Design review of a minibinder for Pseudomonas valyl-tRNA synthetase

The starting design is a 91-residue minibinder that lays its second and third helices across a mostly helical surface of Pseudomonas valyl-tRNA synthetase. Every structure and outcome here is computed, and none has been confirmed by experiment.

Target sequence, possibly a single domain of the protein: MKGSKTLSAMLAATLLATQGCERHEERIFHMIRCTMAASIEKQNDSVIAKSWEITGLYMRENGIKKNPAALTAIAANIRDEIMGPPNSSWDERDARVTEIVNSEFCTAYLNLLQPK

Starting design: MISKEKVKEIVRREAFDFRAEFEDFPPDSPEDKKYFKKAYEIALPFFEFWLERLARKSGNSEKSLEEEIEEEKKKFIAQLREFIDLLFDED

On binder helix 2, F46 and F49 share a hydrophobic patch around the target's I40, I82 and M83, while the binder's R53 and R56 form salt bridges with target D94. Helix 3 brings F83 and L86 against the target's W52. Each design below makes its swaps in the template, meaning the best binder so far.

With F83→E, the design ranks far worse. In the template, this helix 3 phenylalanine lies against target W52, T72 and A75; with glutamate, the binder cannot be placed with confidence. The likely cause is that a charge replaces an aromatic ring on a largely nonpolar surface. The starting design remains the template.

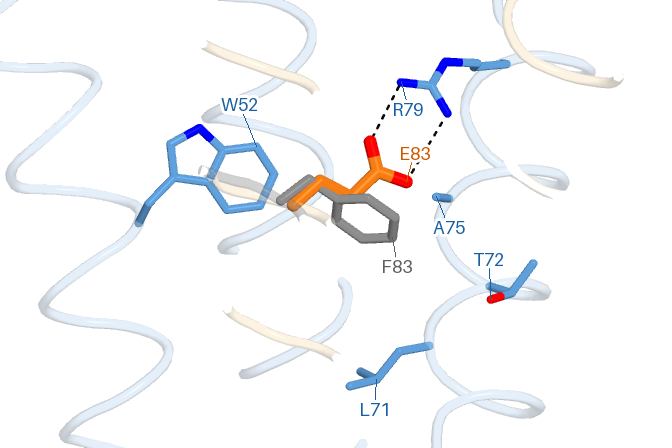
F83→E beside target W52, T72 and A75, with the old side chain in gray, the new one in orange and target residues in blue. The close-ups each come from a single predicted structure, whose polar contacts are dashed; the text follows the consensus of the predictions, so the two can differ.

The pair E21→G/P26→F ranks worse and is dropped. Neither position, one in helix 1 and one in the following loop, holds a steady contact with the target before or after. Elsewhere, binder Y35 leaves target A69 and binder E48 leaves target W90. Glycine may weaken helix 1, but the two swaps cannot be separated here.

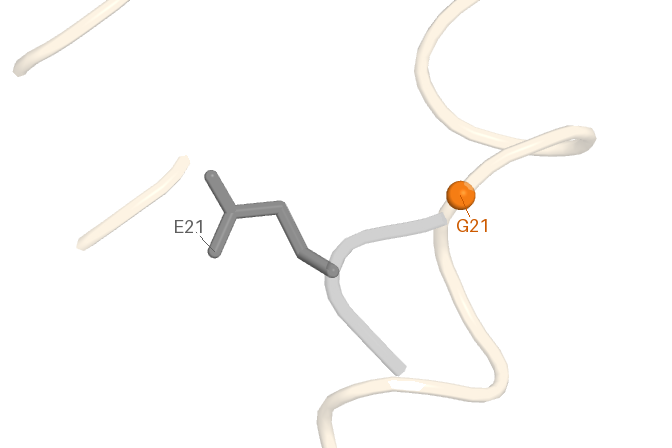
E21→G, with the old binder laid onto the new pose and no target residue near enough to draw.

Under P26→F/I42→T, the modelled interface improves, and this design becomes the template. F26 stays clear of the target. On helix 2, the smaller threonine keeps isoleucine's contacts with target A75 and A76 but lets go of T72, while binder Q79 gains a hydrogen bond to target D45. A compact side chain may sit more easily against the alanines, although neither swap is tested alone.

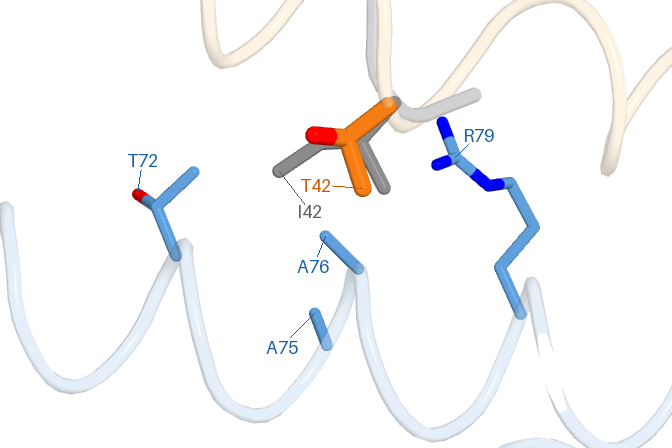
I42→T with target T72, A75, A76 and R79.

K57→R/L87→Y leaves the ranking about where it was. On helix 3, tyrosine keeps leucine's contacts with target P68 and L71 and adds hydrogen bonding to T72. On helix 2, arginine loses lysine's glancing contact with target D94. Binder K75 and Q79 also disengage from target D45, so gains and losses may cancel. Neither swap is kept.

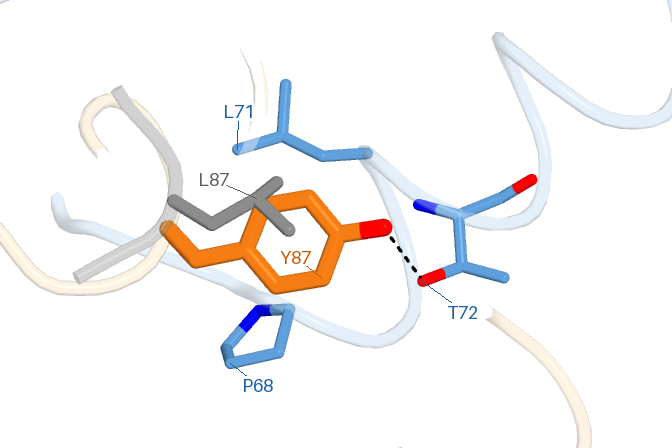
L87→Y with target P68, L71 and T72.

The single swap F49→Y ranks better and is carried forward. This helix 2 ring still nestles among target I40, I82, M83, W90, R93 and V97, and now hydrogen-bonds to the target's D94 side chain and the backbone of R93 and D94. The added hydroxyl appears to find polar partners at the pocket's edge without costing any hydrophobic contact.

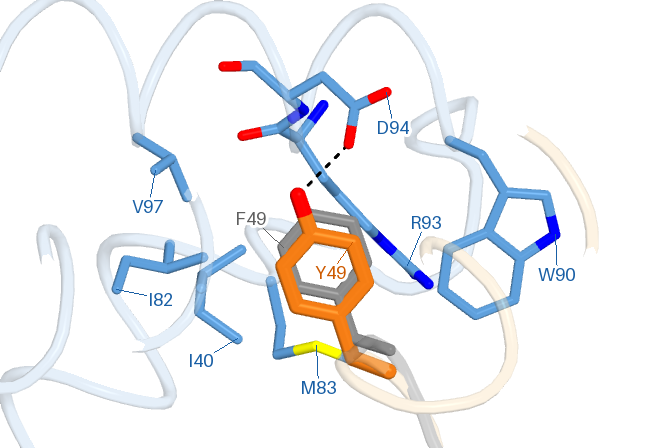
F49→Y among target I40, I82, M83, W90, R93, D94 and V97.

After P45→D/W50→M, both on helix 2, the modelled interface deteriorates. Aspartate adds a salt bridge to target R79, which proline simply rested against, but the backbone hydrogen bonds from binder E41 and T42 to that arginine disappear. Methionine only grazes target S39 and I40, where tryptophan sat against I40. Either loss could outweigh the new charge pair, and the template stands.

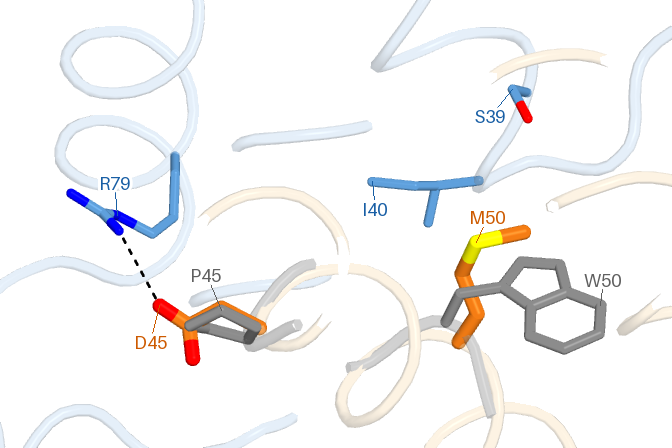
P45→D/W50→M with target S39, I40 and R79.

Combining E21→G/L54→Q gives a design that ranks far worse. Position 21 again has no steady target contact. On helix 2, L54 leans on target K42, whereas glutamine hardly reaches it, and the salt bridge from binder E68 to that lysine is lost. Leucine may hold the lysine in place, though glycine in helix 1 could share the blame.

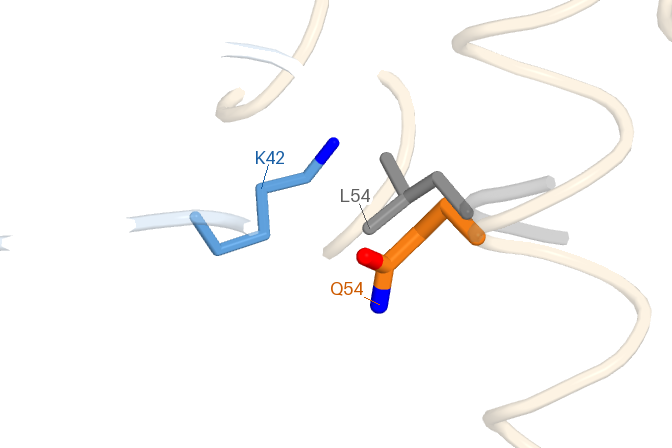
L54→Q beside target K42.

E23→L ranks worse than the template. Neither glutamate nor leucine at this helix 1 position engages the target steadily, so the contacts do not explain the result.

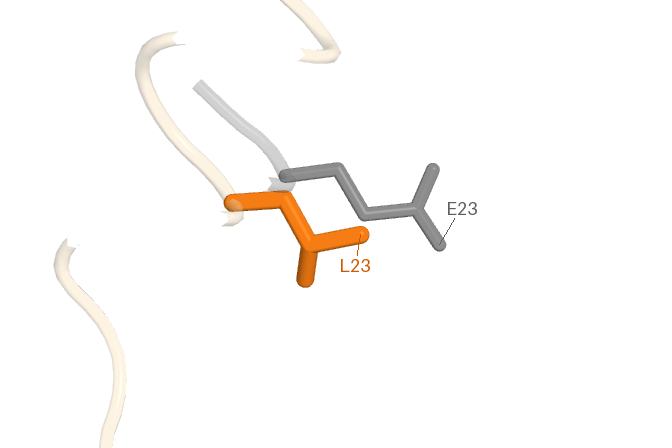
E23→L, with no target residue close enough to draw.

With F18→V/L65→I, the modelled interface deteriorates sharply. These residues, in helices 1 and 3, have no lasting target contact in either form, yet binder W50 parts from target I40 and binder L54 from target K42. Both replacements branch close to the backbone, which helices tend to disfavor, so altered packing within the binder is a plausible cause.

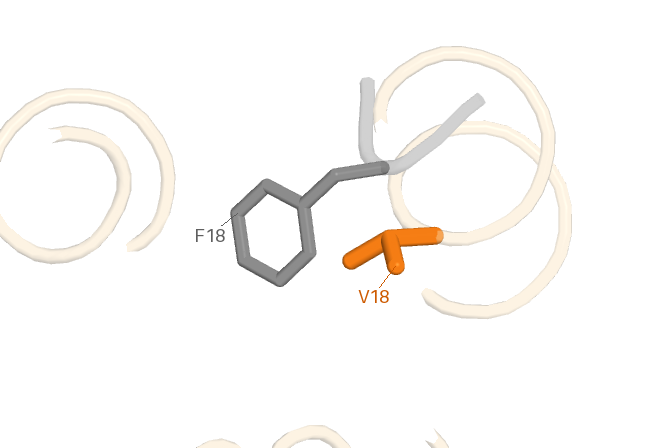
F18→V, with no target residue within drawing distance.

The design carrying A39→E ranks far worse. On helix 2, alanine only brushes target T72, while glutamate presses against it and forms a hydrogen bond. Meanwhile, binder T42 loses its backbone hydrogen bond to target R79, and binder L54 and E68 both release target K42. The longer side chain probably shifts the helix, at a cost greater than the local gain.

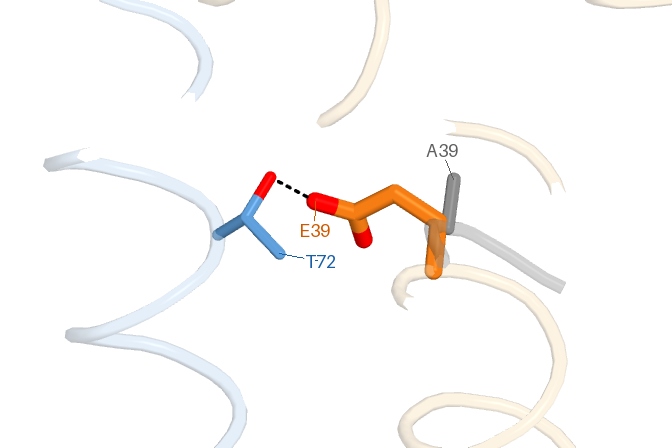
A39→E next to target T72.

V7→I makes no appreciable difference to the ranking and is not kept. This conservative helix 1 swap adds one carbon at a site that has no steady contact with the target either way.

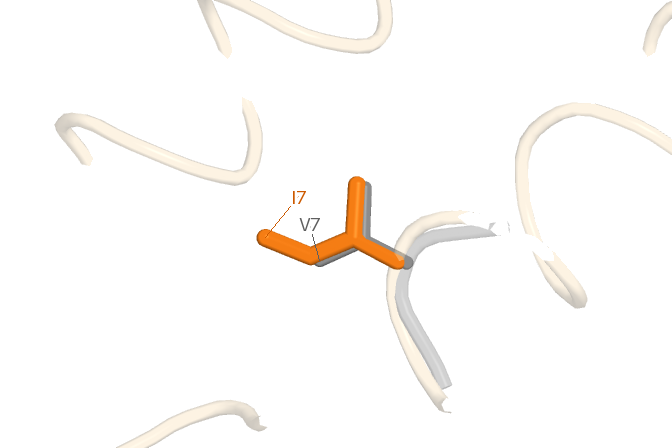
V7→I, with no target residue near enough to show.

For E52→Y, the ranking is worse. Both side chains at this helix 2 position lie against target W90, so the ring finds no new partner. Binder F88 loses target P68, while binder F46 gains target R79 and binder R53 settles against target I40. These mixed shifts offer no clear explanation.

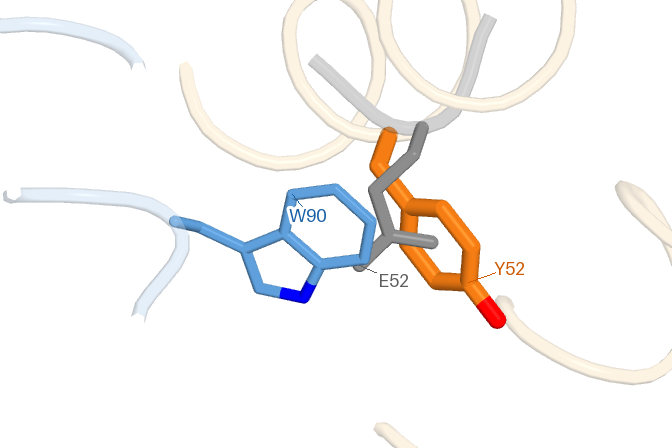
E52→Y alongside target W90.

F25→L/P45→D makes the modelled interface deteriorate greatly. Position 25, in helix 1, has no steady target contact with either residue. D45 again forms a salt bridge with target R79, and again binder E41 and T42 lose their backbone hydrogen bonds to it. The repeat suggests that aspartate draws the arginine out of a better arrangement, though neither design isolates that swap.

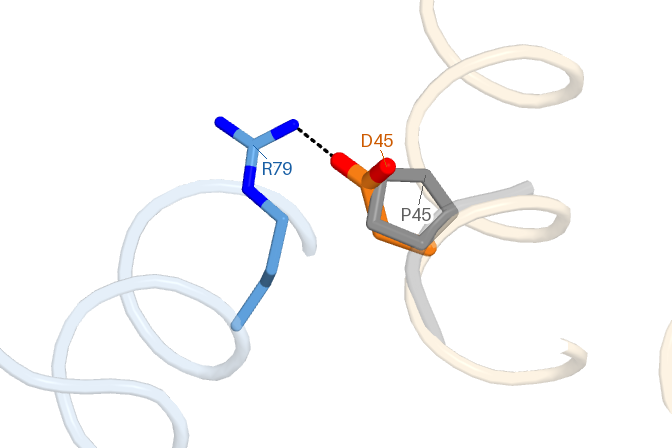
P45→D facing target R79.

On its own, T42→Q ranks far worse. Threonine fits against target A75 and A76; glutamine gives up A75 and leans on R79, keeping the backbone hydrogen bond to it. Binder E41 and P45 both lose their hold on that arginine. As at position 39, a long side chain seems to crowd a place where the helices pass closely.

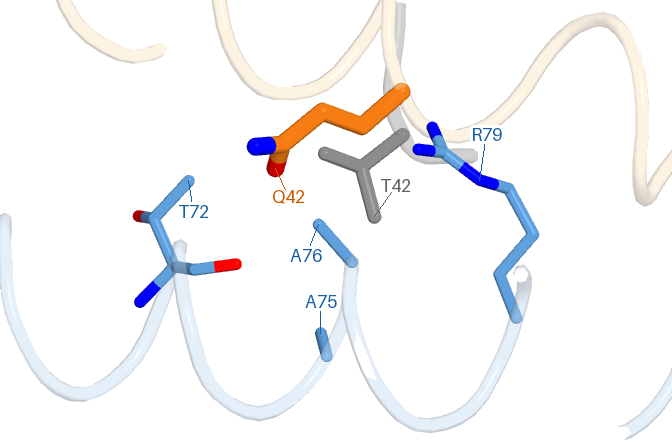
T42→Q with target T72, A75, A76 and R79.

The double swap L54→Q/L86→Y ranks far worse. Here glutamine keeps the contact with target K42 and adds a hydrogen bond, but binder E68 again loses its salt bridge there. On helix 3, tyrosine abandons leucine's contact with target W52 and extends to G56, M59 and L71, while binder K75 separates from target D45. The new contacts apparently do not repay these losses, and either swap may be responsible.

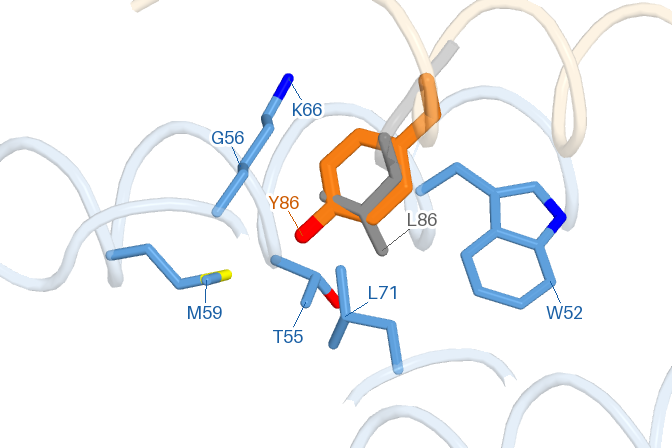
L86→Y among target W52, T55, G56, M59, K66 and L71.

When F46→V is made, the modelled interface deteriorates markedly. Phenylalanine reaches from helix 2 to target M36 and I40, whereas valine meets only R79, and binder W50 also slips off target I40. Valine is hydrophobic but probably too short to fill this space.

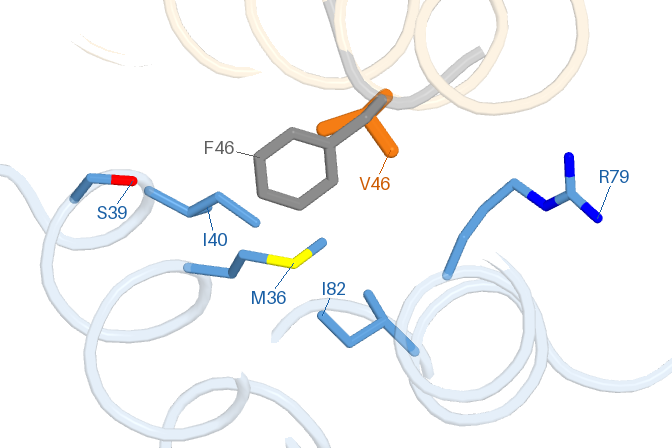
F46→V with target M36, S39, I40, R79 and I82.

At the same position, F46→T ranks far worse than the template. Threonine loses target M36 and merely skims I40 and R79. It is about the size of valine but polar, so the two results together point to the missing ring more than to polarity.

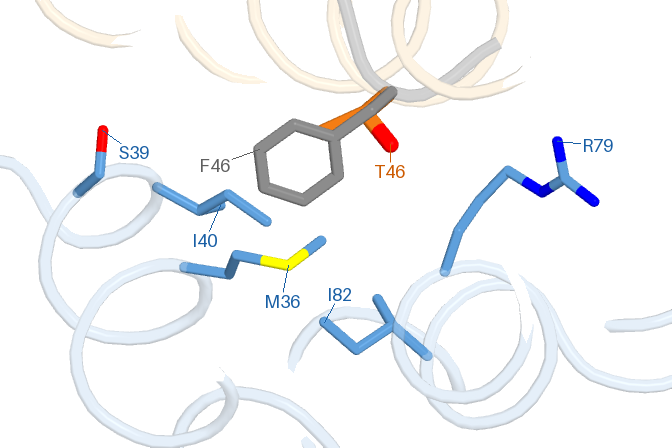
F46→T with target M36, S39, I40, R79 and I82.

E72→Y yields a design that ranks far worse. The template's helix 3 glutamate has only a marginal contact with target K42, and tyrosine has no steady partner on the target. Binder L54 and E68 both lose that lysine as well, suggesting that the glutamate's charge helps position it or that the bulky ring disturbs its surroundings.

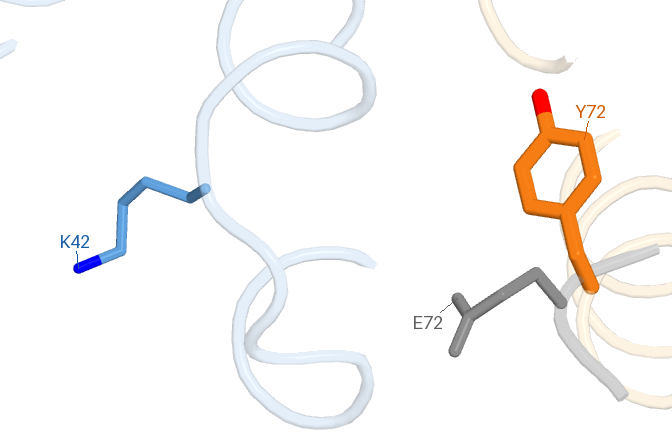
E72→Y near target K42.

The best design overall carries P26→F/I42→T/F49→Y. It ranks far better than the start, and its interface is predicted with confidence.

Final design: MISKEKVKEIVRREAFDFRAEFEDFFPDSPEDKKYFKKAYETALPFFEYWLERLARKSGNSEKSLEEEIEEEKKKFIAQLREFIDLLFDED

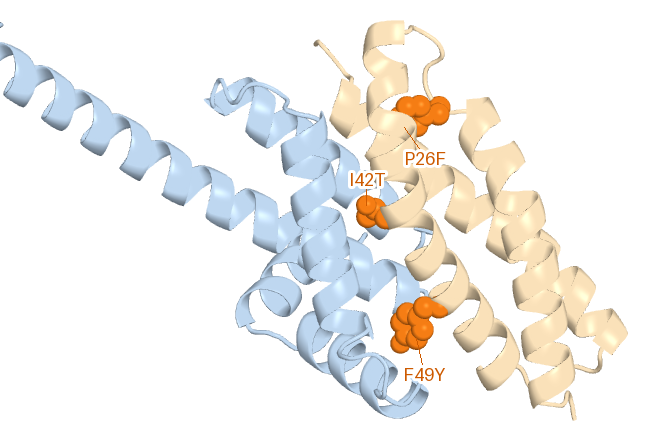
The whole final complex, with the target in pale blue, the binder in pale orange and the side chains changed by P26→F/I42→T/F49→Y as orange spheres.

The predictions favor a binder that covers the target's hydrophobic patches with large side chains. On helix 2, that means phenylalanine at 46 for target M36 and I40, and tyrosine at 49 to fill the neighboring pocket while hydrogen-bonding to target R93 and D94. That tyrosine is the only gain traced to a single swap. On helix 3, phenylalanine is favored at 83, against target W52 and A75. Binder W50 and L86 also look worth keeping, though they were changed only in paired swaps.

Where helix 2 passes target T72, A75 and A76, the favored side chains are small, with alanine at 39 and threonine at 42. The preferred arrangement holds target R79 through the backbone of binder E41 and T42, with proline at 45, and surrounds target K42 with binder L54, E68 and E72. Basic residues at binder positions 53, 56 and 57 pair with target D94, although their individual worth is untested.

The predictions argue against a negative charge at 83, a short side chain at 46, long polar ones at 39 or 42, and tyrosine at 52 or 72, and less certainly against aspartate at 45 or glutamine at 54. Positions away from the interface also need care, since several swaps there rank worse. A new hydrogen bond or salt bridge appears to help when it leaves the existing contacts intact.